Mutating a nanobody against Haloferax ThiS

Target, the sulfur carrier protein ThiS from Haloferax: MQVTVYGPLRSAAGGKTVDVAPSGATVRDLLDAFVARHPSAETHLYDESGGVRPSVRVMVGARKAALDDAIPDGEPVKLFPAMRGG

Starting nanobody: EVQLVESGGGVVQPGGSLRLSCVASRIIFSYFVLAWYRQTPGNQRDWLATITFRGNAEYADSVKGRFTVSRDNAKNTVYLQMNSLRPEDTALYYCRDNFFGYWGQGTLVTVSS

This is the structural model for those sequences.
Amino acid sequence: MQVTVYGPLRSAAGGKTVDVAPSGATVRDLLDAFVARHPSAETHLYDESGGVRPSVRVMVGARKAALDDAIPDGEPVKLFPAMRGG
Amino acid sequence: EVQLVESGGGVVQPGGSLRLSCVASRIIFSYFVLAWYRQTPGNQRDWLATITFRGNAEYADSVKGRFTVSRDNAKNTVYLQMNSLRPEDTALYYCRDNFFGYWGQGTLVTVSS
Repeated sequence: MQVTVYGPLRSAAGGKTVDVAPSGATVRDLLDAFVARHPSAETHLYDESGGVRPSVRVMVGARKAALDDAIPDGEPVKLFPAMRGG
Repeated sequence: EVQLVESGGGVVQPGGSLRLSCVASRIIFSYFVLAWYRQTPGNQRDWLATITFRGNAEYADSVKGRFTVSRDNAKNTVYLQMNSLRPEDTALYYCRDNFFGYWGQGTLVTVSS
């Protein structure tokens, strides 16, 4: 699936739009698959305990998706990294 | 802080197999991303494989199909299964913590005919 990325994720991914092939059914699985392909994104998405940073946002269309939501089919997906400190 | 210890290196014939281990210690992280690299003298460390906590893995083209990375989260251990080894696979093998950027001390693999 295609994901639009923002901020330092663009450097990590080498572009503004990237393909991600998640191994599972949820938004959480999408983030994990993204980091597998783009490891330098890890610190922008996860804290040192392995939790997704609270300021990370996954937008599906115009709405924020929860991490345990199903991965959308056919809607635009945007991934925003955590801001510094957060 | 993460301390990484690689093991399992040794001497093996071309076509042989070897399994390396990387144990993360000091602070047990149940959720971490690790990568394997290798280095020959006078060269940069080459990335080989990355594995995430949930088991997603990516491989360098040079080892795809021959090497498999896996993990046992209960033991804080990541493995590199190396099959169909070639003399050009001779190197010092490192694991690296992707979050903090720490390196292990390395384990030597020698593939000699």

The site ran from a helical stretch of the target, including Asp32, Ala36, Arg37, Pro39 and Glu42, into a loop spanning Tyr46 to Gly50. The binder's CDR2 lay against the Asp32 end, while CDR1 and CDR3 met the region around Glu42 and Glu48. Residues are numbered sequentially along each chain, not by an antibody scheme. All structures and binding outcomes here were computed, and none was measured.

Predicted binding after F29M, F53V and E58R was far weaker. Binder Phe29 had rested on target Glu48, and binder Glu58 on target Ala36 and Arg37, but the mutant could not be placed reliably. An arginine facing Arg37 may have been repelled, although its effect could not be separated from the other mutations.

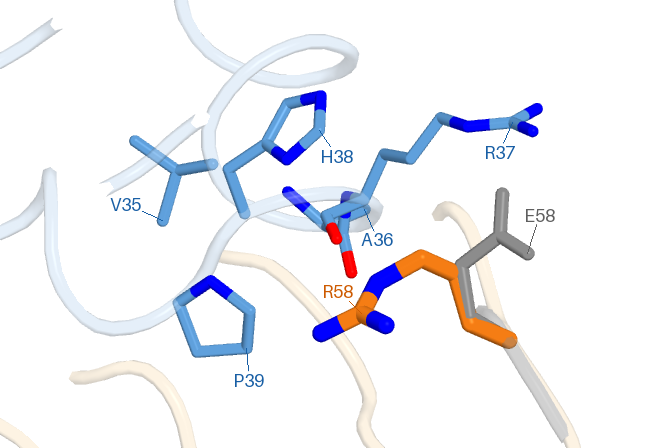
E58R, with the mutant laid onto the earlier pose, showing the old side chain in gray, the new one in orange and target residues Val35 to Pro39 in blue. Throughout, dashed lines are the polar contacts of just the one model drawn; some don't hold up in repeat predictions, and the text doesn't count them.

Against the running best, the T50S, N98M mutant won on predicted affinity by a wide margin, and both mutations were carried forward. Binder position 50 only grazed target Ala36 and Pro39 with either side chain. Binder Met98 stayed against target Pro39 but gave up the asparagine's hydrogen bonds to that residue's backbone and to Glu42. CDR1 gained contacts with target Val35, Glu48 and Ser49. A nonpolar neighbour may suit the proline, but the contacts did not clearly explain so large a gain.

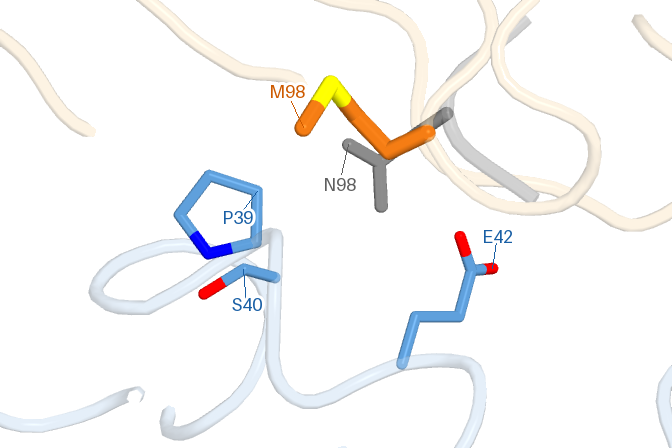
N98M beside target Pro39, Ser40 and Glu42.

On this prediction, S50T, T52V and R54K would make binding far weaker. No dependable pose emerged. Binder Thr52 had hydrogen-bonded to target Asp32, which valine, similar in shape but lacking the hydroxyl, cannot do. That was a plausible cause, though the mutant also reverted position 50 and replaced binder Arg54, which had lain against target Arg28 and Asp32.

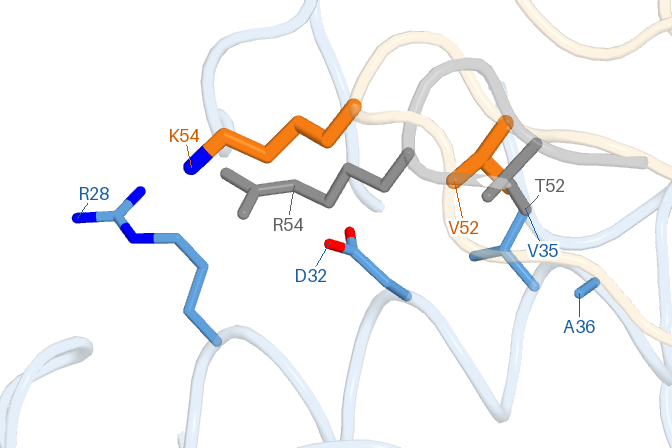
T52V and R54K with target Arg28, Asp32, Val35 and Ala36.

The modelled effect of Y31W on affinity was detrimental. Binder Tyr31 had leaned on target Ser49 and Gly50, whereas tryptophan found no lasting contact. The larger ring presumably fitted this turn of the loop poorly.

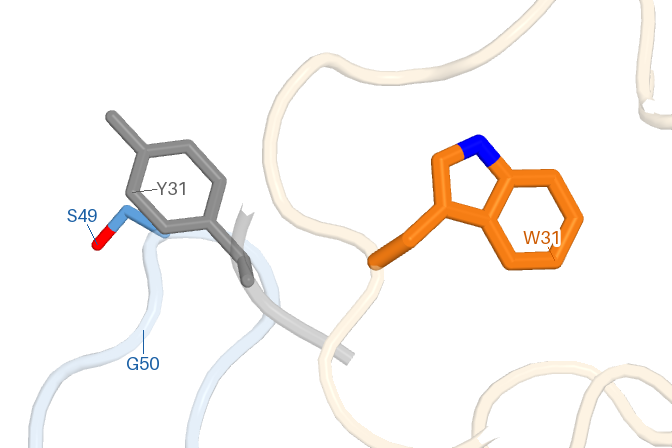
Y31W near target Ser49 and Gly50.

Introduced into this binder, E58Q was a large setback for predicted binding. Binder Gln58 still lay against target Ala36 and Arg37, but the salt bridge to Arg37 was gone, as was the hydrogen bond from the backbone of binder Tyr59 to the same arginine. Because glutamine is nearly the size of glutamate, this single mutation pointed to the negative charge as the useful feature.

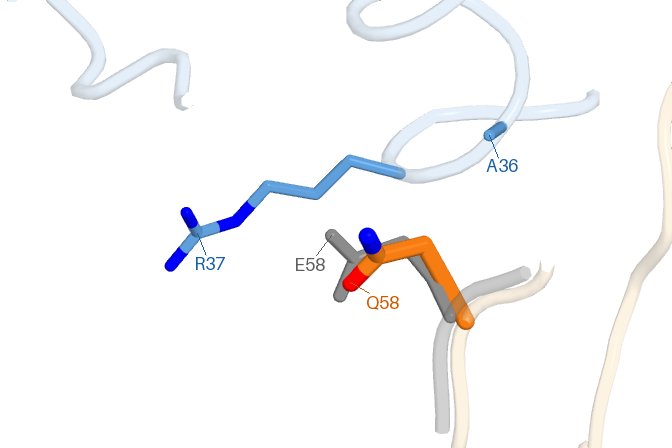
E58Q beside target Ala36 and Arg37.

The entry for T52S showed a computed regression from the running best. Binder Ser52 kept the hydrogen bond to target Asp32 and the contact with Ala36, so its own contacts did not explain the result. Further along, binder Glu58 and Tyr59 lost their polar links to target Arg37. The threonine methyl may have helped to hold CDR2 in register.

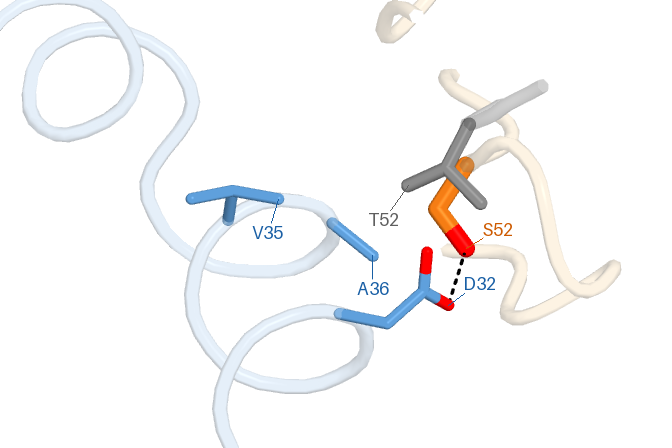
T52S with target Asp32, Val35 and Ala36.

Binding after V33A and Y59F was predicted to be much weaker. Binder Val33 had nestled against target Val35 and Glu42, with a hydrogen bond from its backbone to the latter, and alanine scarcely reached either. Binder Phe59 preserved the backbone bond to target Arg37, which made the shortened side chain at 33 the likelier cause.

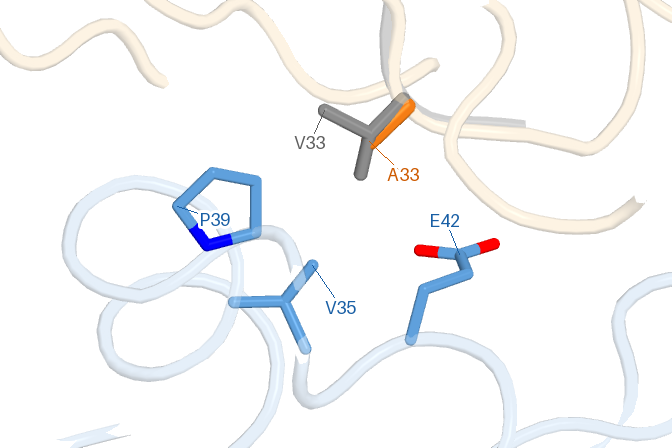
V33A with target Val35, Pro39 and Glu42.

Against the running best, the Y31H, F53R, N56T mutant won on modelled affinity, and all three mutations were kept. Binder His31 hydrogen-bonded to the target backbone at Glu48 and Ser49. Binder Arg53, replacing a phenylalanine with no stable contact, formed a salt bridge with target Glu42 and lay along Tyr46 and Gly50. Binder Thr56 retained the bond to target Asp32, lost the one to Ser23 and touched Ala36. The new charge pair suited this acidic surface, but the credit belonged to the set.

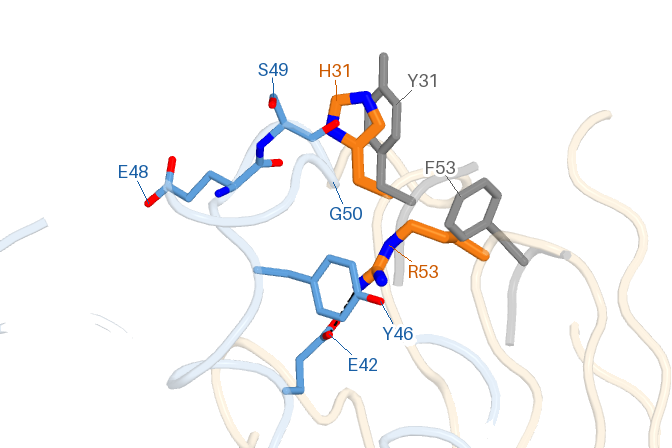
Y31H and F53R with target Glu42, Tyr46 and Glu48 to Gly50.

On this prediction, F99M would leave binding about the same, so binder Phe99 stayed. Methionine covered the same target residues, Glu42, Thr43, Asp47 and Glu48, and added contact with Tyr46 and a bond from its own backbone to Glu42. An aromatic ring was apparently not essential here.

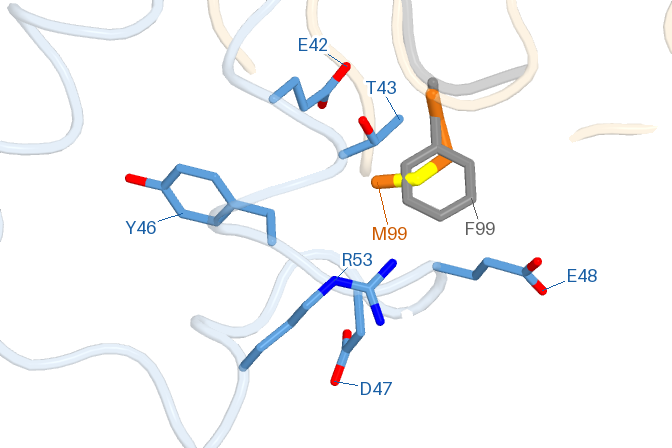
F99M among target Glu42, Thr43 and Tyr46 to Glu48.

The expected effect of R53M, T56H and F99W on affinity was detrimental. Binder Met53 still lay along target Tyr46 and Gly50 but could not pair with Glu42. Binder His56 spread over more of the target while losing the hydrogen bond to Asp32, and binder Trp99 made the contacts that Met99 had made. The extra packing seemingly did not repay the lost polar bonds.

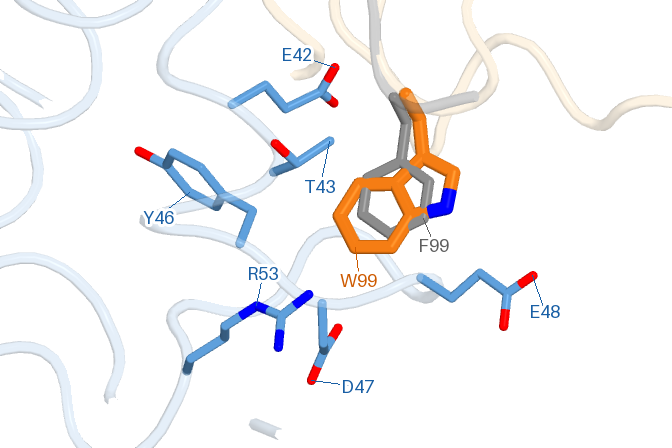
F99W among target Glu42, Thr43 and Tyr46 to Glu48.

Introduced together, S50G, R53I and T56R were a severe setback for modelled binding, and no trustworthy placement was found. In the running best, these binder side chains had bonded to the target's Ala36 backbone, Glu42 and Asp32, respectively. Replacing them all at once probably left CDR2 poorly anchored.

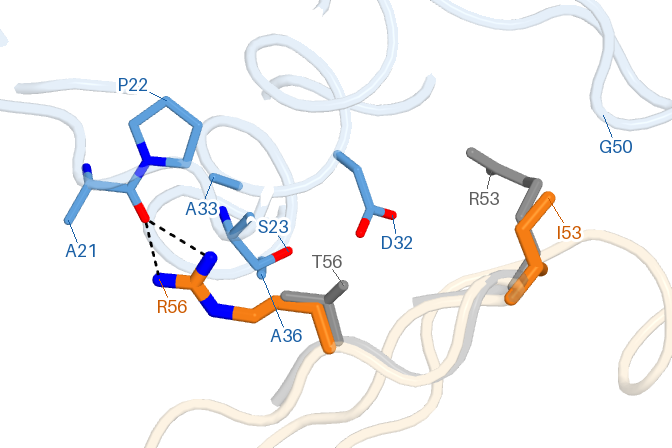
T56R and R53I with target residues including Ser23, Asp32, Ala36 and Gly50.

The entry for T52I with R54H showed a steep predicted regression. Binder Ile52 still touched target Asp32 and Ala36 but had no hydroxyl to offer the aspartate. Binder His54 lost the arginine's salt bridge with target Asp29 and only brushed Asp32. The pairing of binder Arg53 with target Glu42 also broke, suggesting that the disturbance spread along the loop.

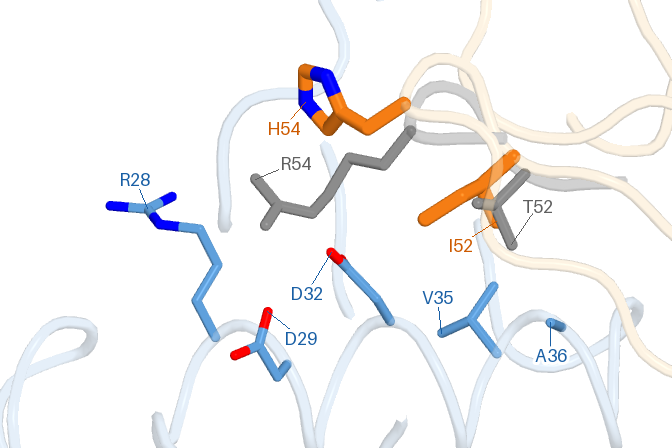
T52I and R54H with target Arg28, Asp29, Asp32, Val35 and Ala36.

Computed binding after R53S, E58R and F99Y was far weaker. The binder adopted a different pose, in which its Arg58 paired with target Asp32, its Tyr99 moved onto target Ala36 and Arg37, and its Ser53 hardly engaged. Losing the original salt bridges to target Glu42 and Arg37 may have cost the earlier orientation its advantage.

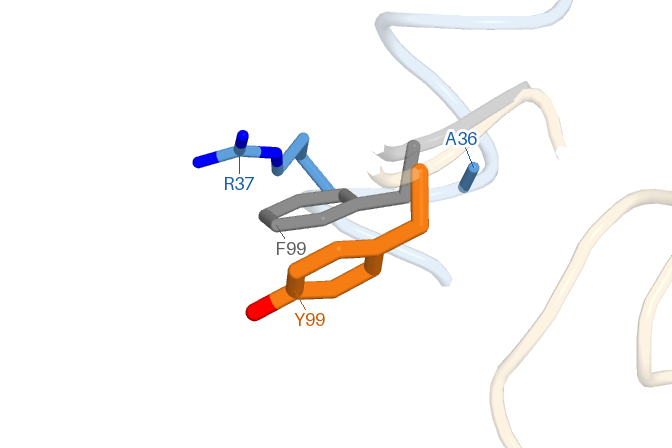
F99Y near target Ala36 and Arg37, with the old binder laid onto the new pose.

Against the running best, the T52D, E58D, Y59F mutant lost heavily on predicted affinity. Binder Asp58 and Phe59 preserved the links to target Arg37. Binder Asp52, however, put a negative charge beside target Asp32 where a hydrogen bond had been, and binder Thr56 lost its bond to that aspartate too. Repulsion at position 52 was the most natural reading, though it was not tested alone.

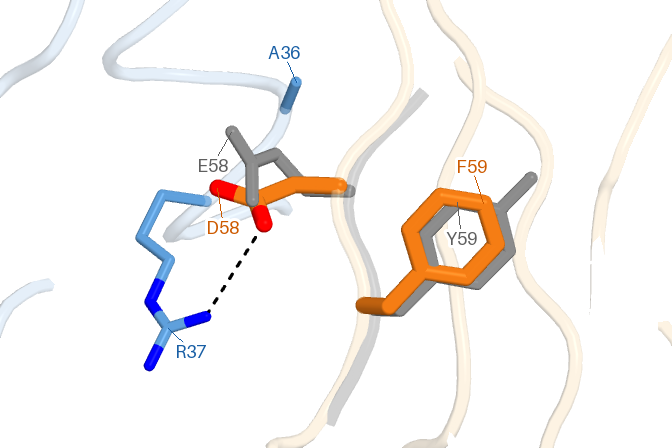
E58D and Y59F beside target Ala36 and Arg37.

On this prediction, H31I, M98V and F99Y would make binding weaker. Binder Ile31 could not reproduce the histidine's hydrogen bonds and made no sustained contact, while binder Val98 reached target Pro39 but no longer Glu42. Binder Tyr99 added hydrogen bonds, including one to the target's own Arg53, but the binder's Arg53 lost its salt bridge to target Glu42. The losses appeared to outweigh the additions.

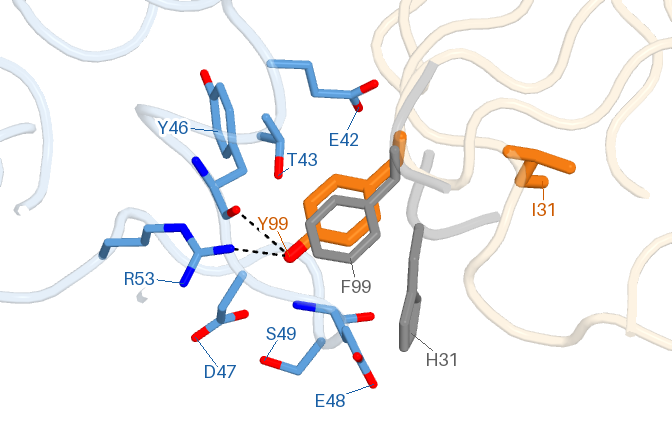
F99Y and H31I with target Glu42, Thr43, Tyr46 to Ser49 and Arg53.

The computed effect of S50R on affinity was strongly detrimental. Binder Ser50 had sat close against target Ala36 and Pro39, hydrogen-bonded to the Ala36 backbone. With arginine the binder took another pose, and the new side chain paired with target Asp32. There was probably no room for a long residue in the original position.

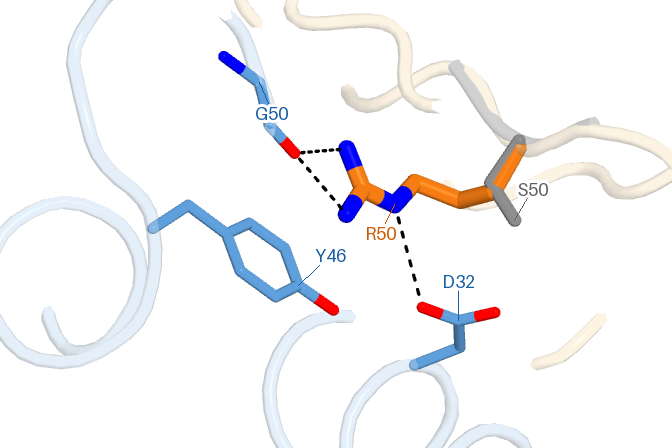
S50R with target Asp32, Tyr46 and Gly50, with the old binder laid onto the new pose.

Introduced into the running best, S50R, R53I and E58D were a setback for predicted binding. The pose again changed, with binder Arg50 paired to target Asp32, binder Asp58 to target Arg28, and binder Ile53 left without a steady partner. These new salt bridges did not seem to make up for the arrangement they replaced.

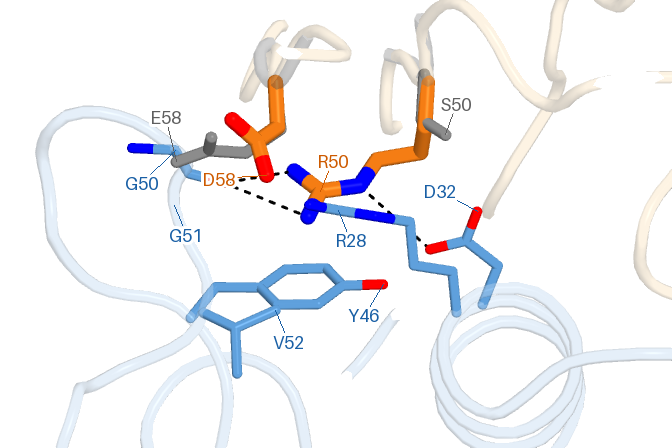
S50R and E58D with target Arg28, Asp32, Tyr46 and Gly50, with the old binder laid onto the new pose.

The entry for V33T showed a predicted improvement on the running best, and the mutation was adopted. Binder Thr33 kept its backbone hydrogen bond to target Glu42 and added one from its side chain, though the valine's packing against Val35 and Glu42 was lost. Threonine retains the branched shape that alanine lacked, and its hydroxyl likely made a better neighbour for the carboxylate than a methyl group.

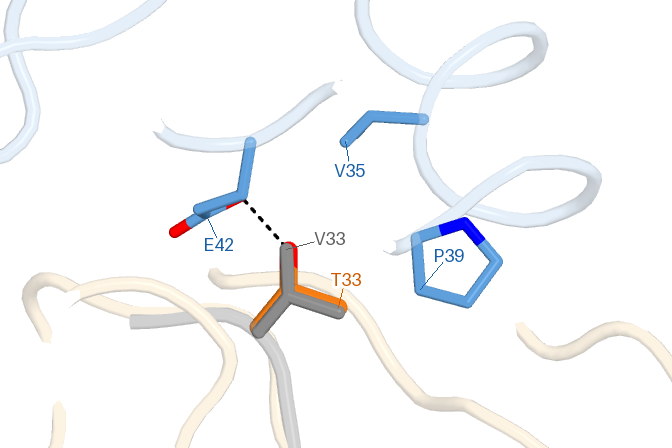
V33T with target Val35, Pro39 and Glu42.

Modelled binding after F99Y was about the same, and binder Phe99 was retained. Tyrosine covered the same target surface and added a hydrogen bond to target Arg53. That bond brought no evident benefit, perhaps because it merely replaced bonds to water.

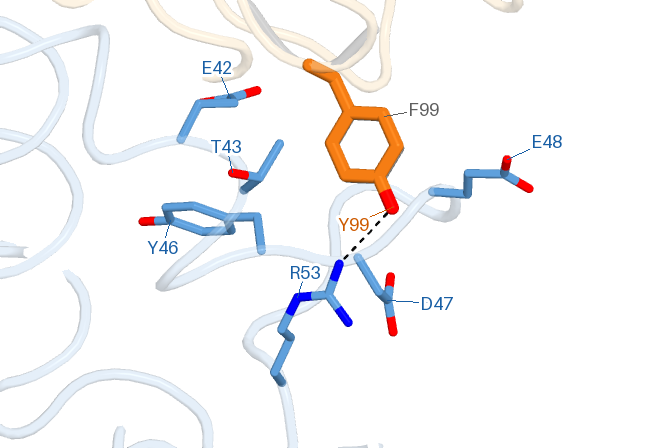
F99Y with target Glu42, Thr43, Tyr46 to Glu48 and Arg53.

The best design overall carried Y31H, V33T, T50S, F53R, N56T and N98M. It was predicted to bind far better than the starting nanobody, and its interface was modelled with confidence.

Final nanobody: EVQLVESGGGVVQPGGSLRLSCVASRIIFSHFTLAWYRQTPGNQRDWLASITRRGTAEYADSVKGRFTVSRDNAKNTVYLQMNSLRPEDTALYYCRDMFFGYWGQGTLVTVSS

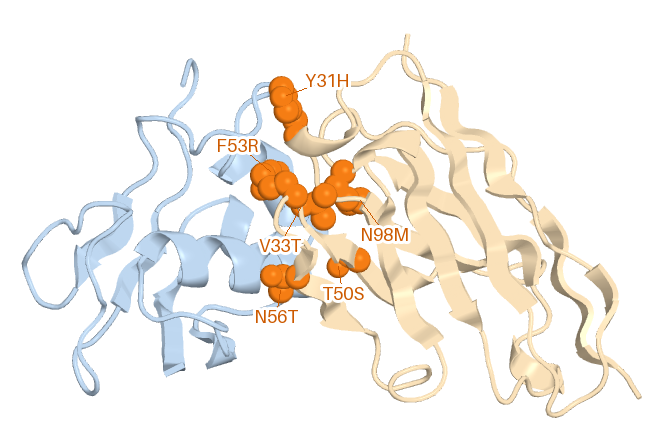
The whole final complex, with the target in pale blue, the binder in pale orange and the side chains that differ from the start as orange spheres.

The predictions favored a binder that met the target's exposed charges with well-placed polar partners. Single mutations gave the clearest evidence: a negative charge at binder position 58 for target Arg37, threonine at 52 for target Asp32, threonine at 33 for target Glu42, and a small residue such as serine at 50 against target Ala36 and Pro39. Combined mutations supported, less directly, binder Arg53 for target Glu42, binder Arg54 for target Asp29, binder Thr56 for target Asp32, binder His31 for the target loop's backbone, and binder Met98 over target Pro39. Binder position 99 covered the surface from target Glu42 to Glu48 about equally well with phenylalanine, methionine or tyrosine.

On the binder, the predictions argued against neutralizing position 58, trimming Thr52 to serine, or placing arginine at 50 or tryptophan at 31. Mutants that reversed the charge at 58, put a nonpolar or acidic residue at 52, or removed Arg53 also fared poorly, always alongside other changes. An added contact was no guarantee of better predicted binding, particularly when it came at the expense of the polar links to target Asp32, Arg37 and Glu42.